User: The target is MutT, a NUDIX-family 8-oxo-dGTP pyrophosphatase from Celerinatantimonas.

Target sequence: MQNWLSKLILTPDYPITDDCPQRIASAVLLPVFKQNQQWRLIFIRRSHTLAHHKGQFAFPGGRFETEDNNLSVTALREAYEEIRLEQHQVKLIAKLPNQDAGKRFTMTPYVGLLQHKPQLYPNTAEVTEIFHLPLDPFLQPRHYLRLKTSDGQNKRVIDFIEVNNRVIWGATAAVLYQLACRLTGLNLSSSR

Starting minibinder: DSIVSIKYFLKWLKKRADKLSPNLLEALYEYAKNYNFEADDADPDDVKEFMEWLEKQIKEKKGK

Where does the binder sit?

Advisor: Mainly against target strands, where Leu145, Leu147, Ile158, Phe160, Val167 and Trp169 form a hydrophobic patch with polar edges. The binder has 64 residues, so three-digit positions always belong to the target. All structures and binding effects here are computed predictions, not measurements.

User: What does F9M+L28K do?

Advisor: Binder Phe9 rests on Leu145 and Leu147, and Leu28 on Phe160. The pair is predicted to impair binding, so the start remains the running best. No reliable pose emerges; lysine's charge may suit the hydrophobic patch poorly.

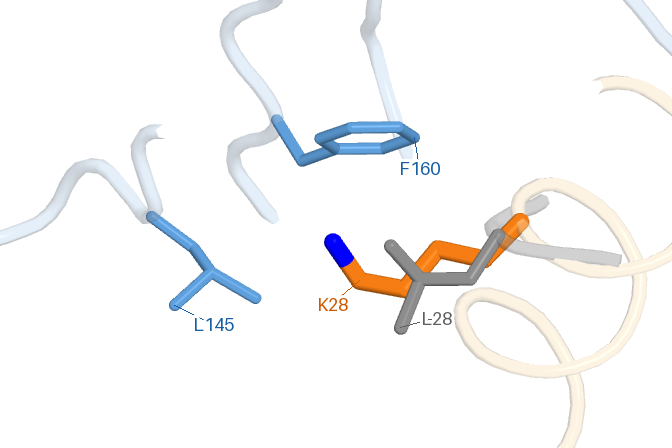
L28K overlaid on the earlier pose near Leu145 and Phe160, with the old side chain gray, the new orange and target residues blue. Dashes in these pictures mark polar contacts in a single prediction; some don't hold up in repeat predictions, and the text doesn't count them.

User: And Y35H+A39D?

Advisor: Binder Tyr35 touches Thr149 and Ser150 and hydrogen-bonds to the backbone of Ser150 and Asp151; Ala39 grazes Ser150 and Gly152. This step is predicted to improve binding greatly and becomes the running best. His35 hydrogen-bonds to Thr149, Asp39 meets Asp151 and Gly152 while its backbone bonds to Ser150, and binder Asp40 gains bonds to Thr149 and Ser150. Together, the mutations probably fit this polar edge better.

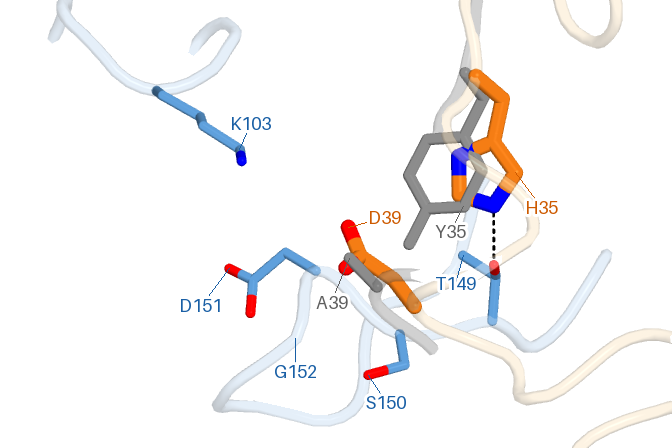
Y35H+A39D beside target Thr149, Ser150, Asp151 and Gly152.

User: What about N23E+Y31A?

Advisor: Binder Asn23 hydrogen-bonds to Asn165's backbone; Tyr31 bonds to Thr149 and covers Leu147, Ile158, Phe160 and Trp169. The change is computed to be unfavorable and is dropped. In a different pose, Glu23 brushes target His48 and Ala31 has no lasting contact. Losing the ring may remove an anchor.

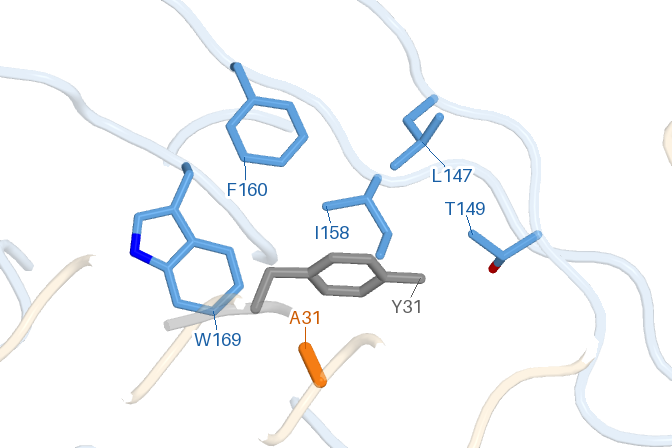
Y31A among target Leu147, Thr149, Ile158, Phe160 and Trp169.

User: How does D1Y+S2Q+S21H+A27M fare?

Advisor: Binder Asp1 and Ser2 skim Lys148, Ser21 hydrogen-bonds to Glu162, and Ala27 nestles against Phe160, Val167 and Trp169. Predicted to be harmful, the set is discarded. The binder repositions: Tyr1 has no steady partner, Gln2 pairs backbones with Arg146, His21 meets target Gly55, and Met27 touches Ile158 and Trp169. Methionine may be too large for alanine's niche.

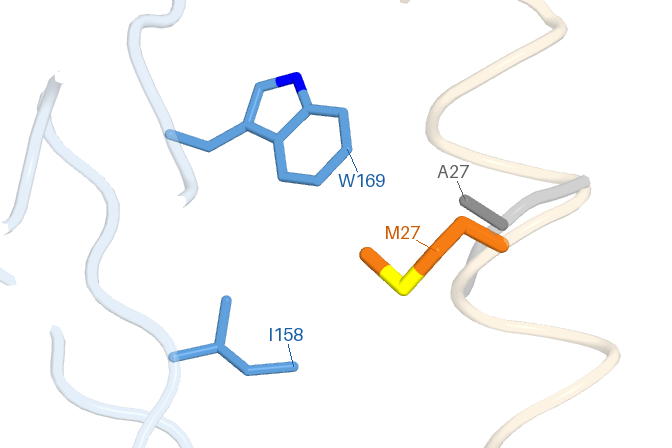
A27M near target Ile158 and Trp169, with the old binder overlaid on the new pose.

User: And E30L+H35L?

Advisor: Binder Glu30 lies against Trp169, and His35 bonds to Thr149. These mutations are predicted to impair binding severely and are not kept. There is no dependable pose, but leucine's side chain cannot supply histidine's hydrogen bond, which may contribute.

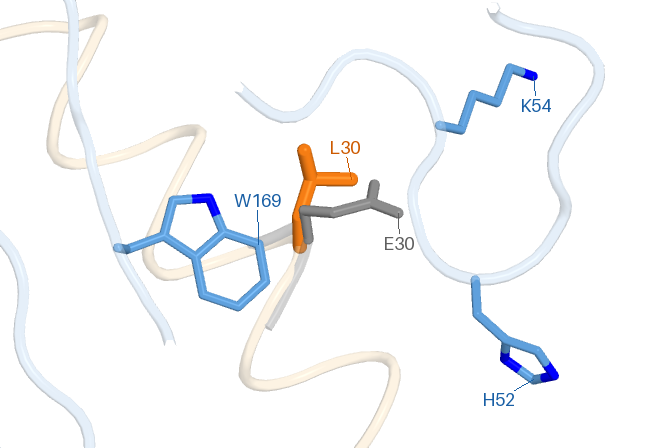
E30L near target His52, Lys54 and Trp169.

User: What happens with S2P+V4L?

Advisor: Binder Ser2 only grazes Lys148, while Val4 pairs backbones with it. This step is predicted to be helpful and carries forward. Pro2 and Leu4 both lean on Lys148, perhaps because nonpolar side chains suit lysine's hydrocarbon stem.

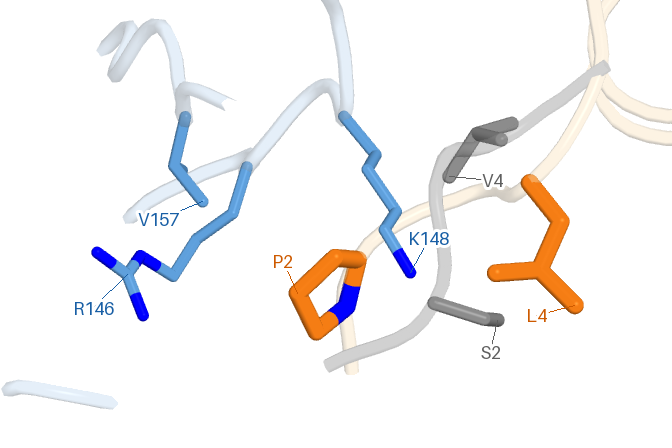
S2P+V4L near target Arg146, Lys148 and Val157, with the old binder overlaid on the new pose.

User: And A27L+N34D?

Advisor: Binder Ala27 sits against Phe160, Val167 and Trp169, and Asn34 against target His52. The pair is computed to be strongly unfavorable, leaving the running best unchanged. No trustworthy pose results. Leucine may crowd position 27, as suspected for methionine, though Asp34's charge could also matter.

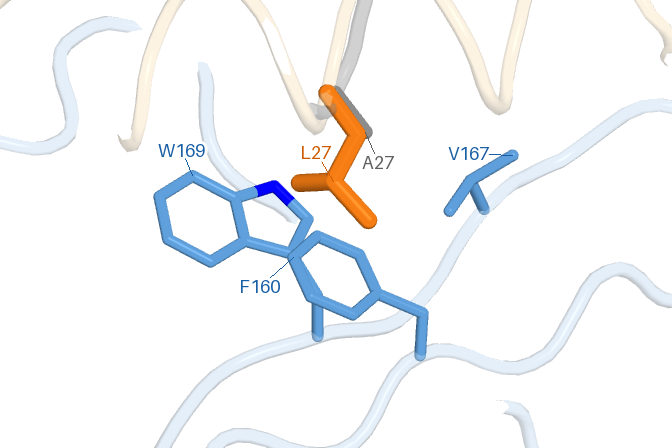
A27L overlaid on the earlier pose beside target Phe160, Val167 and Trp169.

User: What does N23T do alone?

Advisor: Binder Asn23 bonds to Asn165's backbone. The mutation is predicted to be harmless but no real gain, and is not adopted. Thr23 touches Val167; elsewhere, binder Ile3 and Leu4 engage Arg146 while Leu24 leaves Phe160. Gains and losses may cancel.

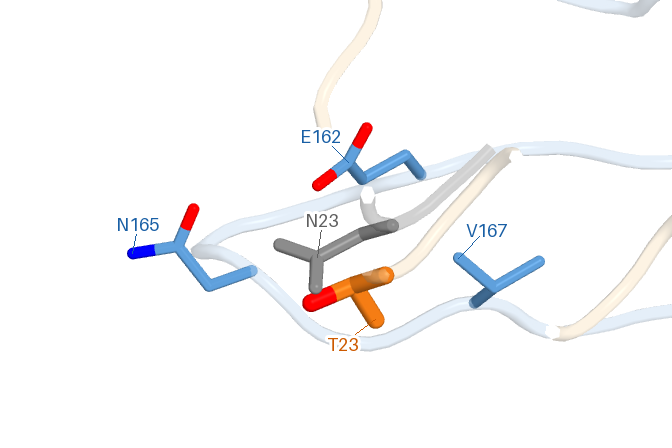
N23T near target Glu162, Asn165 and Val167.

User: And F9A?

Advisor: Phe9, in the binder's first helix, contacts Leu145 and Leu147. Alanine is predicted to improve binding substantially, giving a new running best. Ala9 scarcely reaches Leu147, and binder Leu24 and Tyr31 lose some packing. However, Asp1 reaches Pro141, Ile3 meets Arg146, and Leu4 pairs backbones with Arg146. Removing the bulky ring may let the binder's N-terminus settle along the target strand.

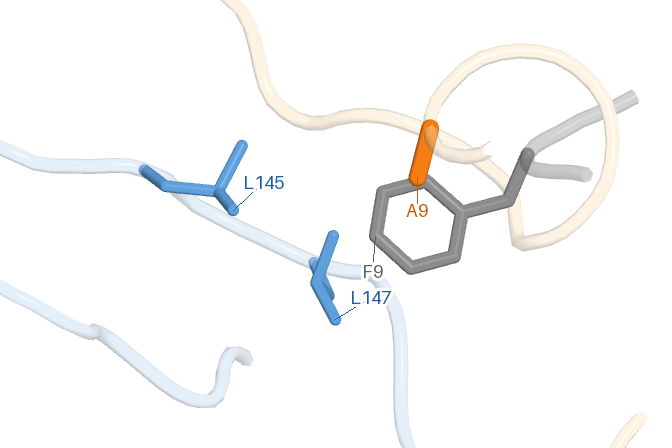
F9A beside target Leu145 and Leu147.

User: What about S21A+L28W?

Advisor: Binder Ser21 bonds to Glu162, and Leu28 rests on Leu145 and Phe160. The step is predicted to be very harmful and is set aside. No pose is reliable; the lost hydroxyl, the oversized tryptophan or both could be responsible.

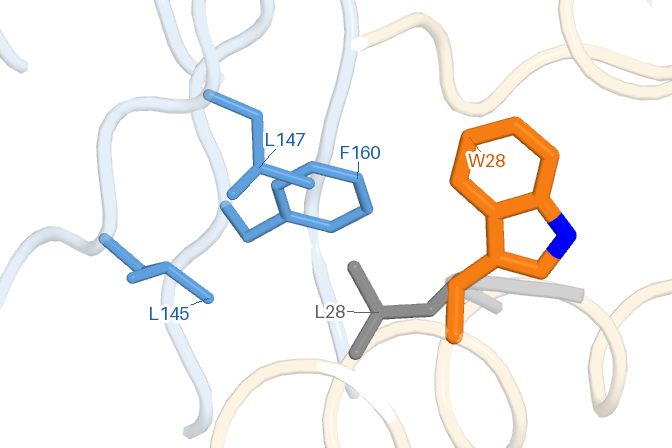
L28W near target Leu145, Leu147 and Phe160.

User: And L28M+H35F?

Advisor: Binder Leu28 touches Leu145 and Phe160, while His35 bonds to Thr149. Computed to be highly unfavorable, this pair is dropped. Met28 keeps leucine's partners, but Phe35 finds no stable contact. The pose shifts, adding polar links to Glu162 and Arg156 while shedding packing on Pro141, Arg146 and Trp169. Losing histidine's bond is a plausible cause, though not isolated.

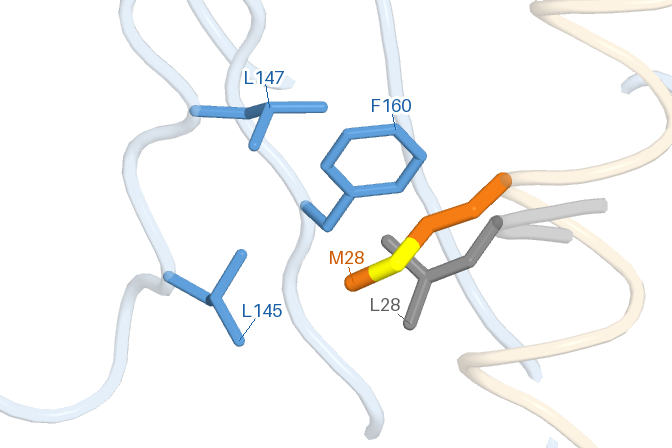
L28M beside target Leu145, Leu147 and Phe160.

User: How about S21T+N23Q+L28M+D40P?

Advisor: Binder Ser21 bonds to Glu162 and Asn23 to Asn165; Leu28 contacts Leu145 and Phe160; Asp40 touches Thr149 and bonds to Ser150's backbone. The combination is predicted to impair binding sharply, so the running best stands. Thr21 and Met28 retain their partners, Gln23 makes only glancing contacts, and Pro40 lies against Ser150 and Lys155. Binder Glu38 gains a bond to Ser150, but His35 loses Thr149. Rigid proline may distort this loop.

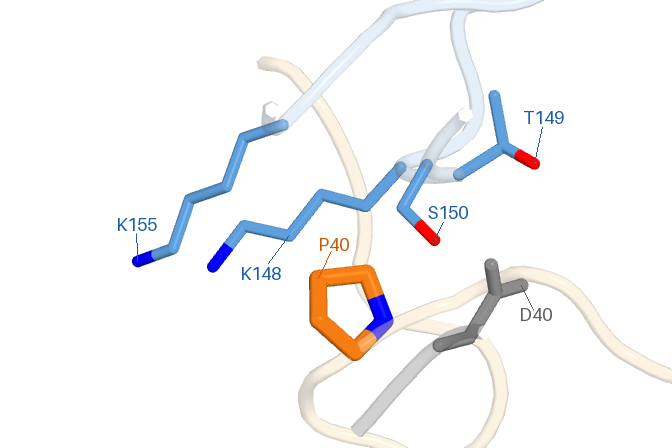
D40P near target Lys148, Thr149, Ser150 and Lys155.

User: And D1S+Y8E+N23Q+W53F?

Advisor: Binder Asp1 touches Pro141 and bonds to Tyr177, Asn23 bonds to Asn165, and Tyr8 and Trp53 have no regular target partners. The set is computed to be favorable and joins the running best. Ser1 hydrogen-bonds to the backbones of Pro141 and Tyr144 and touches Arg146, Gln23 rests on Asn165, and Asp40 adds a bond to Ser150. A better-seated N-terminus may help, although binder Glu8 and Phe53, still off the interface, could act indirectly.

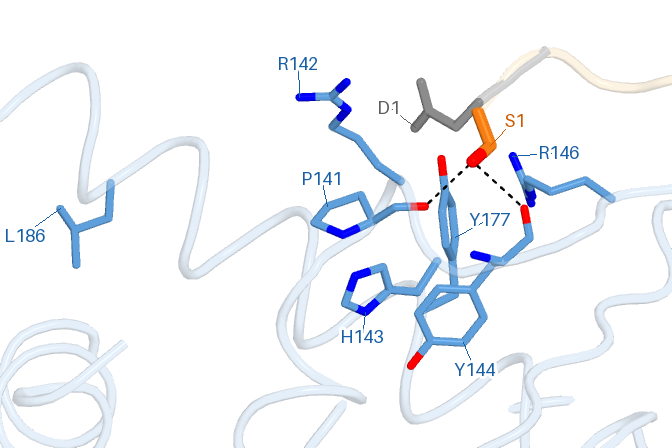
D1S near target Pro141, Tyr144, Arg146 and Tyr177.

User: What does L4F+S21H+L28N+H35L do?

Advisor: Binder Leu4 pairs backbones with Arg146 and Lys148, Ser21 bonds to Glu162, Leu28 contacts Leu145 and Phe160, and His35 bonds to Thr149. This step is predicted to be severely harmful and is discarded. Without a credible pose the cause is uncertain, but asparagine is polar for the hydrophobic patch, and leucine again lacks histidine's bonding groups.

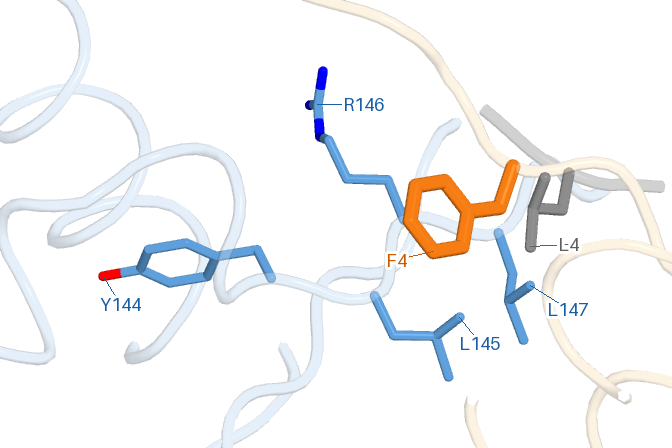
L4F beside target Tyr144, Leu145, Arg146 and Leu147.

User: And D41G?

Advisor: Binder Asp41 forms a salt bridge with Lys155. The mutation is computed to be roughly neutral, and Asp41 stays. Gly41 makes no persistent contact, suggesting the bridge contributes little, as is common when water competes for charges.

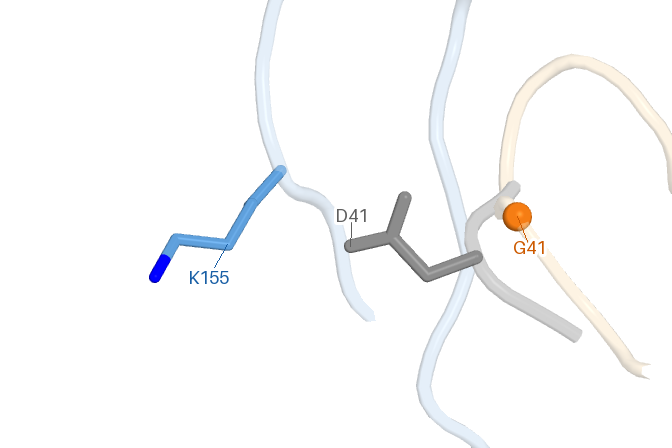
D41G near target Lys155.

User: What about S5D+Y31A?

Advisor: Binder Ser5 brushes Lys148; Tyr31 bonds to Thr149 and covers Ile158, Phe160 and Trp169. The pair is predicted to impair binding and is not retained. Asp5 skims Leu147 and Lys148. Ala31 keeps the hydrophobic neighbors but not the hydrogen bond, and binder His35 and Asp39 lose theirs too. Tyrosine may help position that loop.

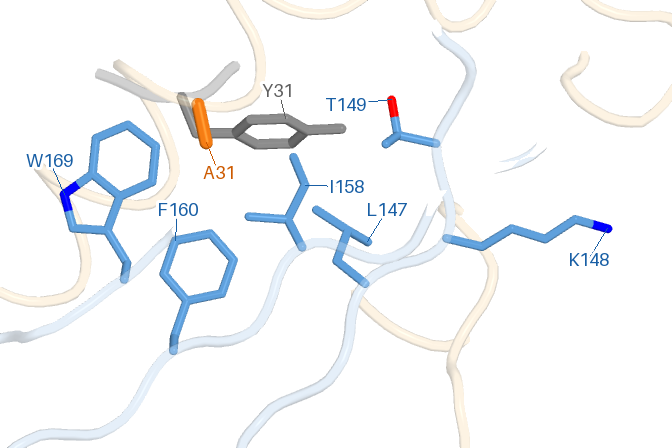
Y31A beside target Thr149, Ile158, Phe160 and Trp169.

User: And S1W+S21R+E30M+D39L?

Advisor: Binder Ser1 bonds to Pro141 and Tyr144, Ser21 bonds to Glu162, Glu30 touches Trp169, and Asp39 engages Ser150 and Gly152. The set is computed to be markedly unfavorable and is dropped. Trp1 moves onto Pro141, Arg142 and Tyr177, Arg21 salt-bridges Glu162 and bonds to Asn165, and Met30 just reaches target His53. Leu39 keeps aspartate's contacts, but Asp40 loses a bond to Ser150. The new contacts apparently cannot repay those lost.

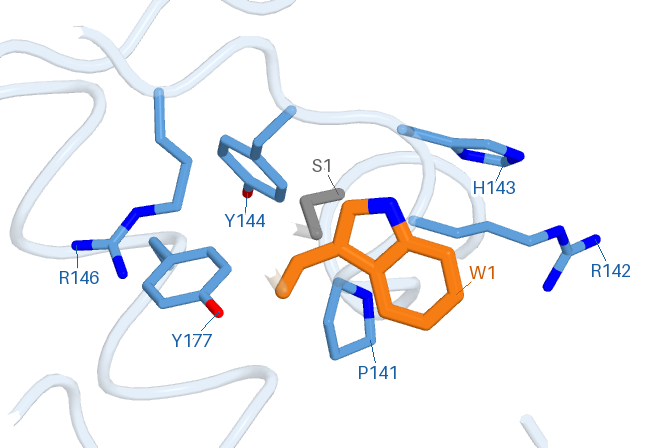
S1W near target Pro141, Arg142, Tyr144 and Tyr177.

User: Which design is best overall?

Advisor: The one carrying D1S+S2P+V4L+Y8E+F9A+N23Q+Y35H+A39D+W53F, predicted to bind far better than the start, with a confidently modelled interface.

Final sequence: SPILSIKEALKWLKKRADKLSPQLLEALYEYAKNHNFEDDDADPDDVKEFMEFLEKQIKEKKGK

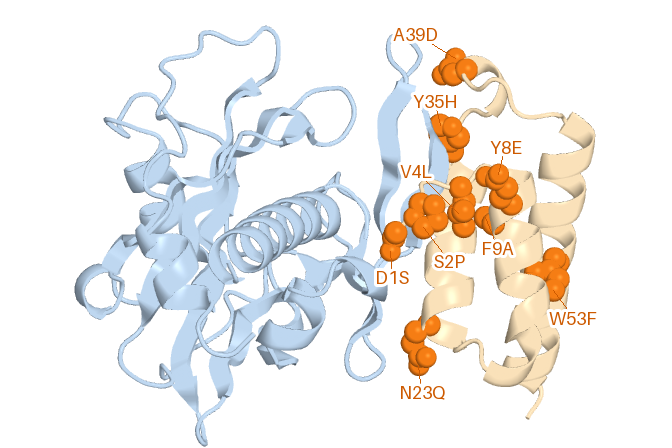
The final complex, with the target pale blue, the binder pale orange and side chains that differ from the start as orange spheres.

User: What does this target want from a binder?

Advisor: The predictions favor a helix fitted to the patch around target Phe160 and Trp169, with small Ala27, aliphatic Leu28 and aromatic, hydrogen-bonding Tyr31. On one flank, they favor a polar binder loop, with His35, Asp39 and Asp40 engaging Thr149 and Ser150. They also favor an N-terminus held by target backbone bonds through Ser1 and Leu4, with small alanine at position 9, the only gain traced to a single mutation. Binder Ser21 offers a hydroxyl to Glu162, while positions 23 and 41 appear more tolerant.

The predictions argue against bulk at binder position 27, charged, polar or very large residues at 28, alanine at 31, nonpolar residues at 35 and proline at 40. Those warnings come from combined mutations, so each remains an inference.